# Shaping a nanobody against methylated-DNA–[protein]-cysteine S-methyltransferase

A proline near the start of a helix was the most distinctive residue of this binding site, with much of the starting nanobody's CDR2 gathered around its ring. It belonged to the target, methylated-DNA–[protein]-cysteine S-methyltransferase, a DNA repair protein from the Terrabacteria group.

Target sequence: MPPTDERIRYATTRTTLGQLLVACSDAGICAVSLGNNDAELLAGLKSRFPRAQIEPANSAMEFPVEAIATIVEEPASARPDTLSLDMRGTPFQLSVWSALTEIEPGTTITYGELARRVGRPTAVRAVARACGANPVGVLVPCHRVIGADGSLTGYASGVERKAALLEREGVR

Starting nanobody (VHH, 116 residues): QVQLVESGGGLVQPRGSLRLSCAASGFAYNIPAMSWYRQAPGKEREMVSTILFDGGETNYSDSVKGRFTISRDNAKNTVYLHMNSLKPEDTAVYYCNALQFTLGPWGQGTQVTVSS

Computed backbone of the complex, before any changes:
Amino acid sequence: MPPTDERIRYATTRTTLGQLLVACSDAGICAVSLGNNDAELLAGLKSRFPRAQIEPANSAMEFPVEAIATIVEEPASARPDTLSLDMRGTPFQLSVWSALTEIEPGTTITYGELARRVGRPTAVRAVARACGANPVGVLVPCHRVIGADGSLTGYASGVERKAALLEREGVR
Amino acid sequence: QVQLVESGGGLVQPRGSLRLSCAASGFAYNIPAMSWYRQAPGKEREMVSTILFDGGETNYSDSVKGRFTISRDNAKNTVYLHMNSLKPEDTAVYYCNALQFTLGPWGQGTQVTVSS
């Protein structure tokens, strides 16, 4: 049995859009998910980090779960300079996720516009797949990207949660 | 606190070459990758290239693929953009960024001007 390479701590809290899980490595926030219950969310976390030792956080005071819950409930209250991310992916995925962070609350762009911003204007399907693979939902706002026809597709926590987040940001 | 400083820009002839540097300081930065972006007058800032901190895997925008090469020196926390076969369309302010939501603002960038 190989030894674990890393320790990931997590915490959960309830929001009006369901349970919120936030996970951190030593380097920062590595997962944020909304879902139906803690067991579902933890299973997803374990699937994403199959070699890590995953354990609940001991101190909610130092853990950012409530700060992120506030963003879910009131997106205009975000504090972007206080949270560090540990996102892991291919260089293409990371370029897409970085471009997502530039999309202001209350606005949307299309997958085609996002593809242009990442320098790959013909790679719309690949960009959409990268958005769906976003491990840090809410903070990295893949919910702000929509189809050219206005359709809401490709959100890991479900289309209904994507619609609700956009409504809270004043989109519609 | 991580700080990113771009350098190496300048005026260059078409088909010329230039090397940009992006030096990061701050030991405990949570950066999975470093990227170069550029912004031409009147245009949106666009991605140019990304390199992973671990393993060195790279990605390039279509407009620079084959002409630009991104590289890194992990010992110096520095990323380079080697620009060859420069065109007037490459004229822009070039910025580097560590792909991190909380790193703070972009640097001042470094101007690259390709004369006609």

Every structure and outcome here came from computational prediction, and none was measured in an assay. Numbering is sequential along each chain and follows no antibody scheme. Each variant was built on the best design so far, called the current lead, and compared with it.

In the starting model, binder Thr50, Leu52, Glu57 and Asn59 surrounded target Pro91. The framework reached target Ser98, Glu102 and the stretch from Arg117 to Arg120. In CDR3, Leu99 rested against target Leu94 and Ser98, and Phe101 against target Leu85.

## CDR2 and the target's Pro91

The E57R variant was predicted to be detrimental. Binder Glu57 had lain against target Pro91, but with arginine the complex could not be modelled confidently. The charge reversal or the longer side chain may have been responsible, though there were no reliable new contacts to show how. Glutamate stayed.

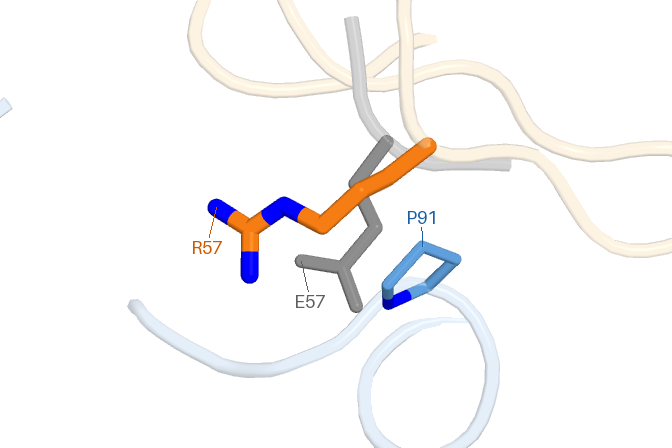
E57R beside target Pro91, with the old side chain in gray, the new one in orange and the target in blue. Only one of the repeated predictions is pictured each time, with dashes for its possible hydrogen bonds; the text counts only contacts that most of the models share.

In the T50S variant, predicted recognition of the target was far poorer. Binder Thr50 had also touched target Pro91, and the serine version had no dependable placement. Serine keeps the hydroxyl but lacks threonine's methyl group, which suggested that this small nonpolar group mattered to the fit. The substitution was dropped.

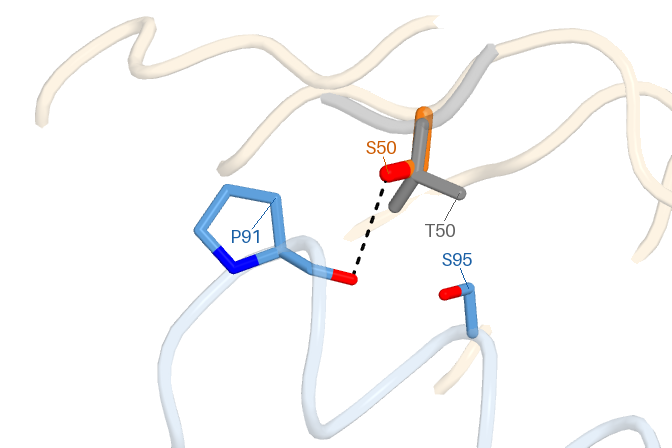
T50S with target Pro91 and Ser95.

With the current lead as the baseline, E57V greatly lowered predicted affinity. Where binder Glu57 had met target Pro91, valine gave no trustworthy arrangement to inspect. A nonpolar side chain can suit a proline ring, but this short, branched one may have lacked the reach or disturbed the loop. The starting design remained the lead.

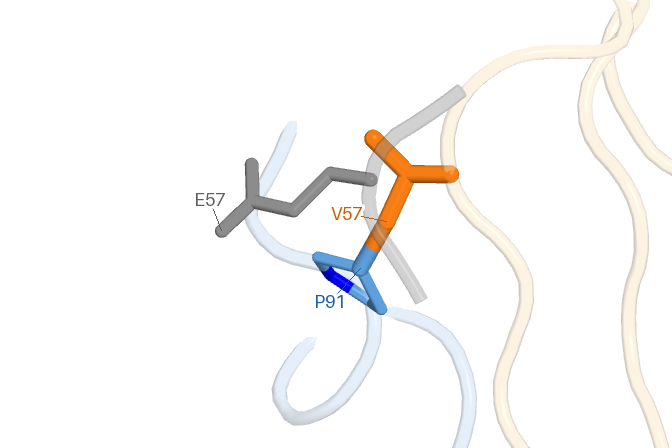
E57V next to target Pro91.

## CDR1, CDR3 and the surface around the target's Leu85

Together, N30S and T102I were expected to leave the binder holding the target more tightly. Binder position 30, in CDR1, made no lasting contact before or after. In CDR3, Thr102 had only grazed target Asp81 and Leu83, whereas Ile102 settled against target Leu85 and Leu139. Binder Gln100 also gained a backbone-to-backbone hydrogen bond with target Leu85.

A hydrophobic side chain meeting these leucines was a plausible explanation, but neither substitution was tested alone, so the credit belonged to the pair. Both were carried forward.

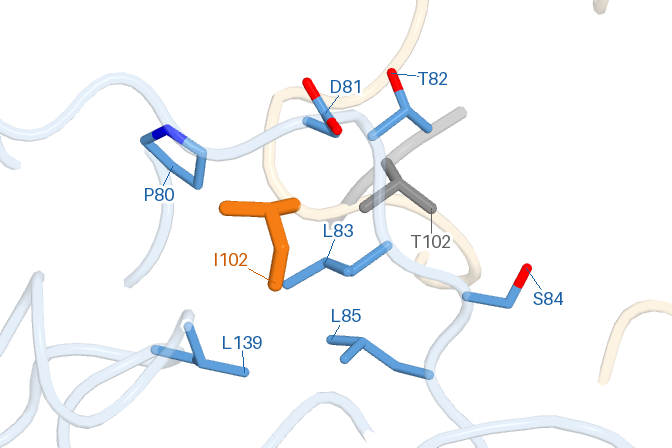
T102I among target residues Pro80 to Leu85 and Leu139.

The computed verdict on A28T was that it was inconsequential. Neither alanine nor threonine at this CDR1 position touched the target consistently, so the added hydroxyl and methyl apparently had nothing to engage. The lead kept Ala28.

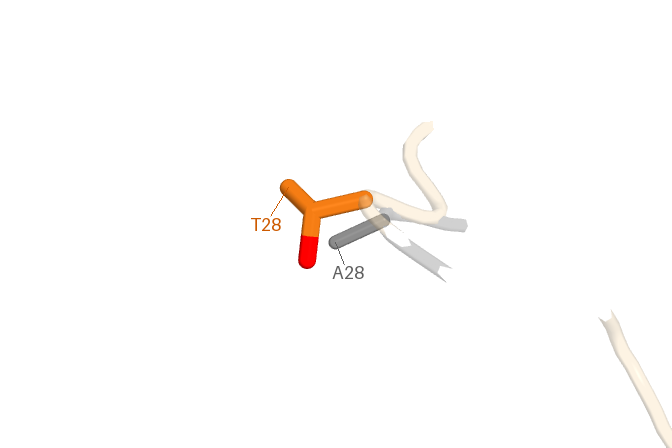
A28T, with no target residue near enough to be drawn.

In the L99F variant, modelled recognition of the target was better. In the current lead, binder Leu99 contacted target Met87, Trp97 and Ser98. Phenylalanine kept these partners and added target Leu85, Leu94 and Thr101, spanning the helix and the neighbouring loop. The broad ring probably filled this largely hydrophobic surface more completely, outweighing the loss of a backbone hydrogen bond from binder Tyr60 to target Arg120. Phe99 joined the lead.

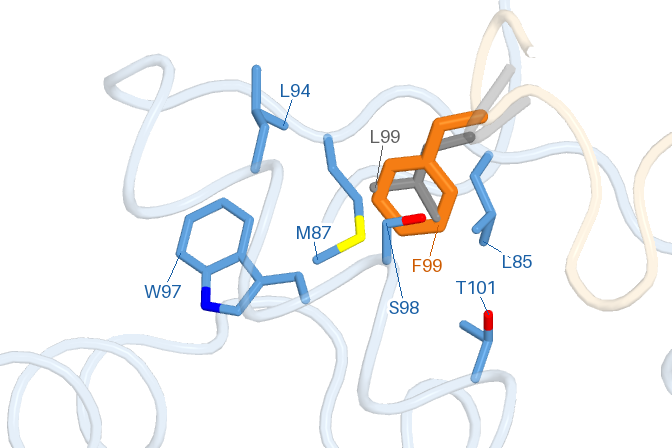
L99F with target Leu85, Met87, Leu94, Trp97, Ser98 and Thr101.

Relative to that lead, L103K raised predicted affinity. Binder Leu103 had leaned on target Asp81, an acidic neighbour for a nonpolar side chain. Lysine preserved the contact and formed a salt bridge with target Glu104, while binder Phe101 picked up target Thr82. Lysine likely suited this acidic area because it offers both a hydrocarbon stem for packing and a positive tip. The substitution was kept.

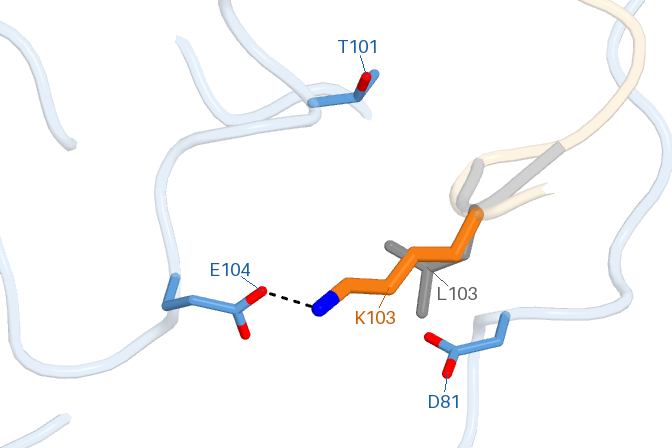
L103K with target Asp81, Thr101 and Glu104.

Q100A was predicted to leave binding about as tight as before. Binder Gln100 and its alanine replacement made the same hydrogen bond with target Leu85. That bond joined the two main chains, which probably explained why most of the side chain was dispensable. Binder Ile102 lost touch with target Thr101 at no evident cost, and the lead retained Gln100.

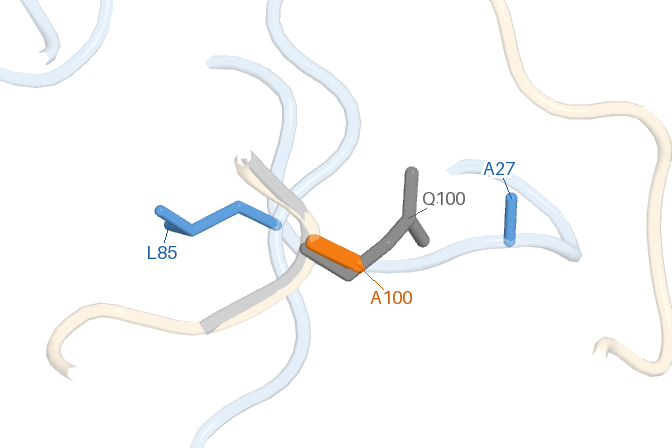
Q100A near target Ala27 and Leu85.

## The CDRs along the target helix and nearby loops

The prediction for A33L was unfavourable. Binder Ala33, in CDR1, had only brushed target Leu94, and leucine made fuller contact with it. However, binder Thr50 lost target Pro91, and binder Asn59 lost target Phe92. The extra bulk may have nudged CDR2 off the helix, so that a sensible local pairing cost more than it gained. Ala33 stayed.

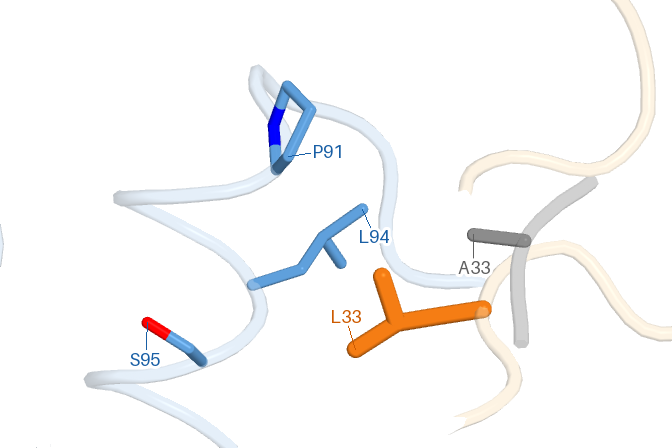
A33L with target Pro91, Leu94 and Ser95.

In the variant combining E57R and I102V, predicted recognition was essentially unchanged. Binder Arg57 met target Pro91 as glutamate had. Binder Val102 kept target Leu85 and Leu139 but traded packing against Thr101 and Val140 for Pro80 and Asp81. It also made backbone hydrogen bonds with target Asp81, Leu83 and Thr101, and binder Lys103 gained hydrogen bonds to the backbones of target Asp81 and Thr101.

The added hydrogen bonds thus brought no net advantage, although the pair alone could not reveal what each substitution contributed. Neither was adopted.

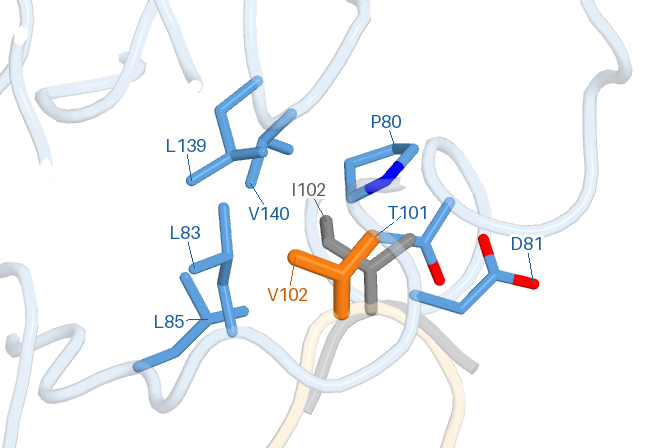
I102V with target Pro80, Asp81, Leu83, Leu85, Thr101, Leu139 and Val140.

Compared with the current lead, I31P kept computed affinity near baseline. Binder position 31 had no persistent target partner as either residue. Binder Tyr29 lost its hydrogen bond to the backbone of target Asp26, perhaps because proline constrained CDR1, but that bond seemed to matter little. Ile31 was retained.

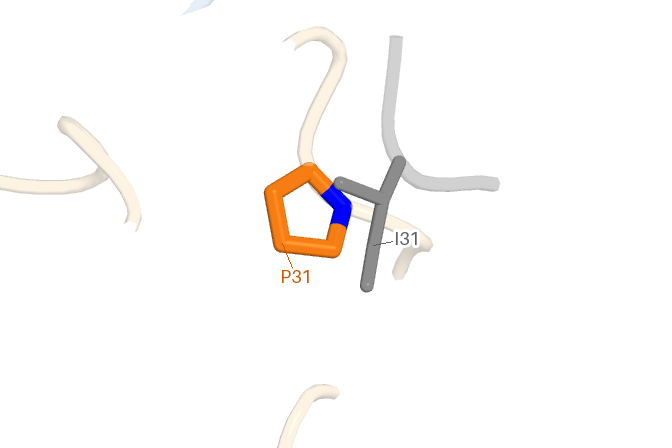
I31P, with no target residue within drawing distance.

On its own, E57R was expected to leave the current lead binding about as tightly. Both side chains lay against target Pro91, and binder Asn59 gained a hydrogen bond to target Ser95. The same substitution had been unfavourable in the starting design, so its effect depended on the surrounding sequence. Possibly the remodelled CDR3 now held the complex well enough to tolerate it. The lead kept Glu57.

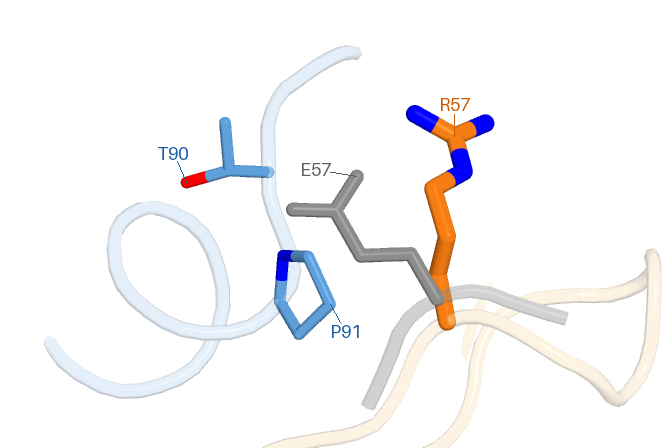
E57R with target Thr90 and Pro91.

For T50Y, the computed verdict was strongly detrimental. Binder Thr50 had touched only target Pro91, while tyrosine also reached target Leu94 and Ser95 and hydrogen-bonded to target Ser98. Elsewhere, binder Asn59 gained a hydrogen bond to target Ser95, and binder Ile102 lost target Thr101.

These contacts did not explain so large a decline. Since the smaller serine had also fared badly, in the starting design, one inference was that position 50 needed something close to threonine's size and shape. Thr50 stayed.

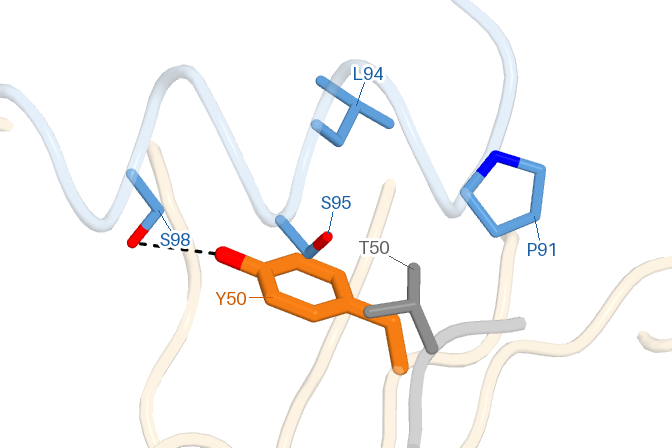
T50Y with target Pro91, Leu94, Ser95 and Ser98.

In the variant carrying Y29V and T58L, modelled recognition stayed about the same. Binder Tyr29 had rested on target Asp26 and Ala27 and hydrogen-bonded to the Asp26 backbone, whereas valine merely skimmed Ala27. Binder position 58 had only glancing contact with target Pro91 either way. Binder Thr50 gained a hydrogen bond to target Ser95, while binder Asn59 lost its contact with target Phe92 and its hydrogen bond to target Arg120. The lost interactions were presumably minor or compensated, and neither substitution was carried forward.

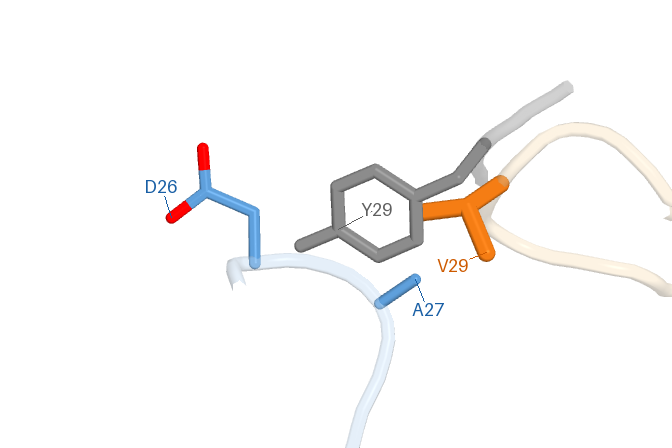
Y29V beside target Asp26 and Ala27.

Against the same lead, F101G held predicted affinity at about baseline. Binder Phe101 had covered target Thr82 and Ser84, while glycine scarcely reached target Leu83 and Leu85. Binder Phe99 also lost contact with target Leu85, Met87 and Trp97. The contacts gave no reason why these losses were tolerated. The lead kept Phe101.

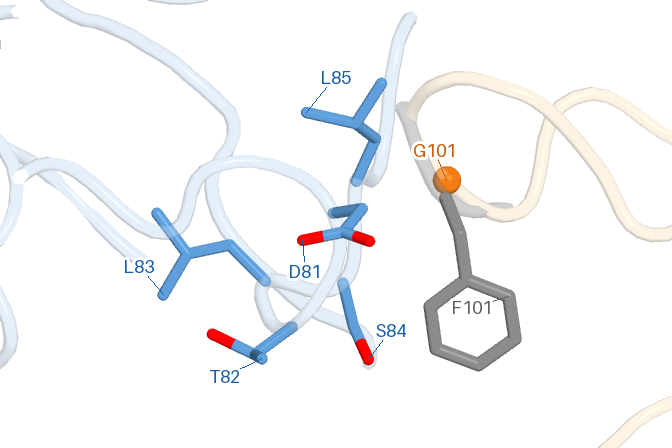
F101G along the target loop from Asp81 to Leu85.

## The whole interface

The best design was the lead established by L103K, carrying N30S, L99F, T102I and L103K. It was predicted to bind far better than the starting nanobody, and its interface was modelled with confidence.

Final sequence: QVQLVESGGGLVQPRGSLRLSCAASGFAYSIPAMSWYRQAPGKEREMVSTILFDGGETNYSDSVKGRFTISRDNAKNTVYLHMNSLKPEDTAVYYCNAFQFIKGPWGQGTQVTVSS

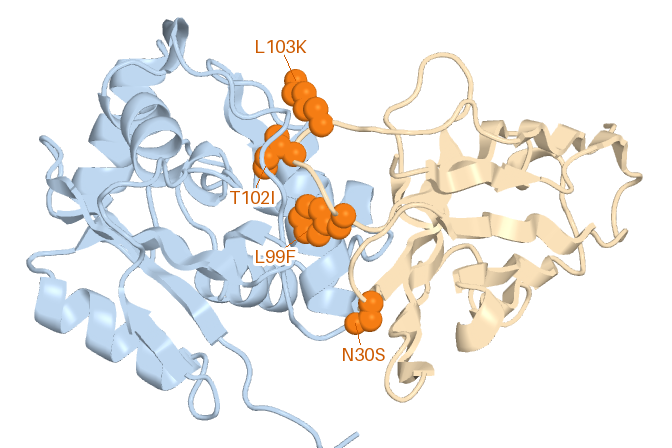
The whole final complex, with the target in pale blue, the binder in pale orange and the side chains that differ from the start as orange spheres.

## What this target wants from a binder

The predictions favoured a CDR3 matched to the chemistry beneath it. That meant an aromatic ring at binder position 99, against target Leu85, Met87 and Trp97, and a positive side chain at 103, near target Asp81 and Glu104. A branched hydrophobic residue at 102 appeared to suit target Leu85 and Leu139, although isoleucine's benefit was seen only together with N30S. Binder position 100 bonded through its backbone, and both 100 and 101 tolerated much smaller residues.

Around target Pro91, the predictions favoured keeping the original CDR2, especially Thr50, alongside Leu52, Glu57 and Asn59. The framework also formed part of the final interface: Tyr37 hydrogen-bonded to target Ser98, Met47 lay against target Ser95 and Val118, and Asp62 formed a salt bridge with target Arg120. These framework positions were never varied, so their preferences remained untested.

The substitutions to avoid, according to the predictions, all lay near the proline's end of the helix: serine or tyrosine at binder position 50, leucine at 33, and valine at 57, which was tried only in the starting design. Arginine at 57 was at best neutral. In this region, the predictions favoured preserving the existing fit over adding contacts with larger side chains.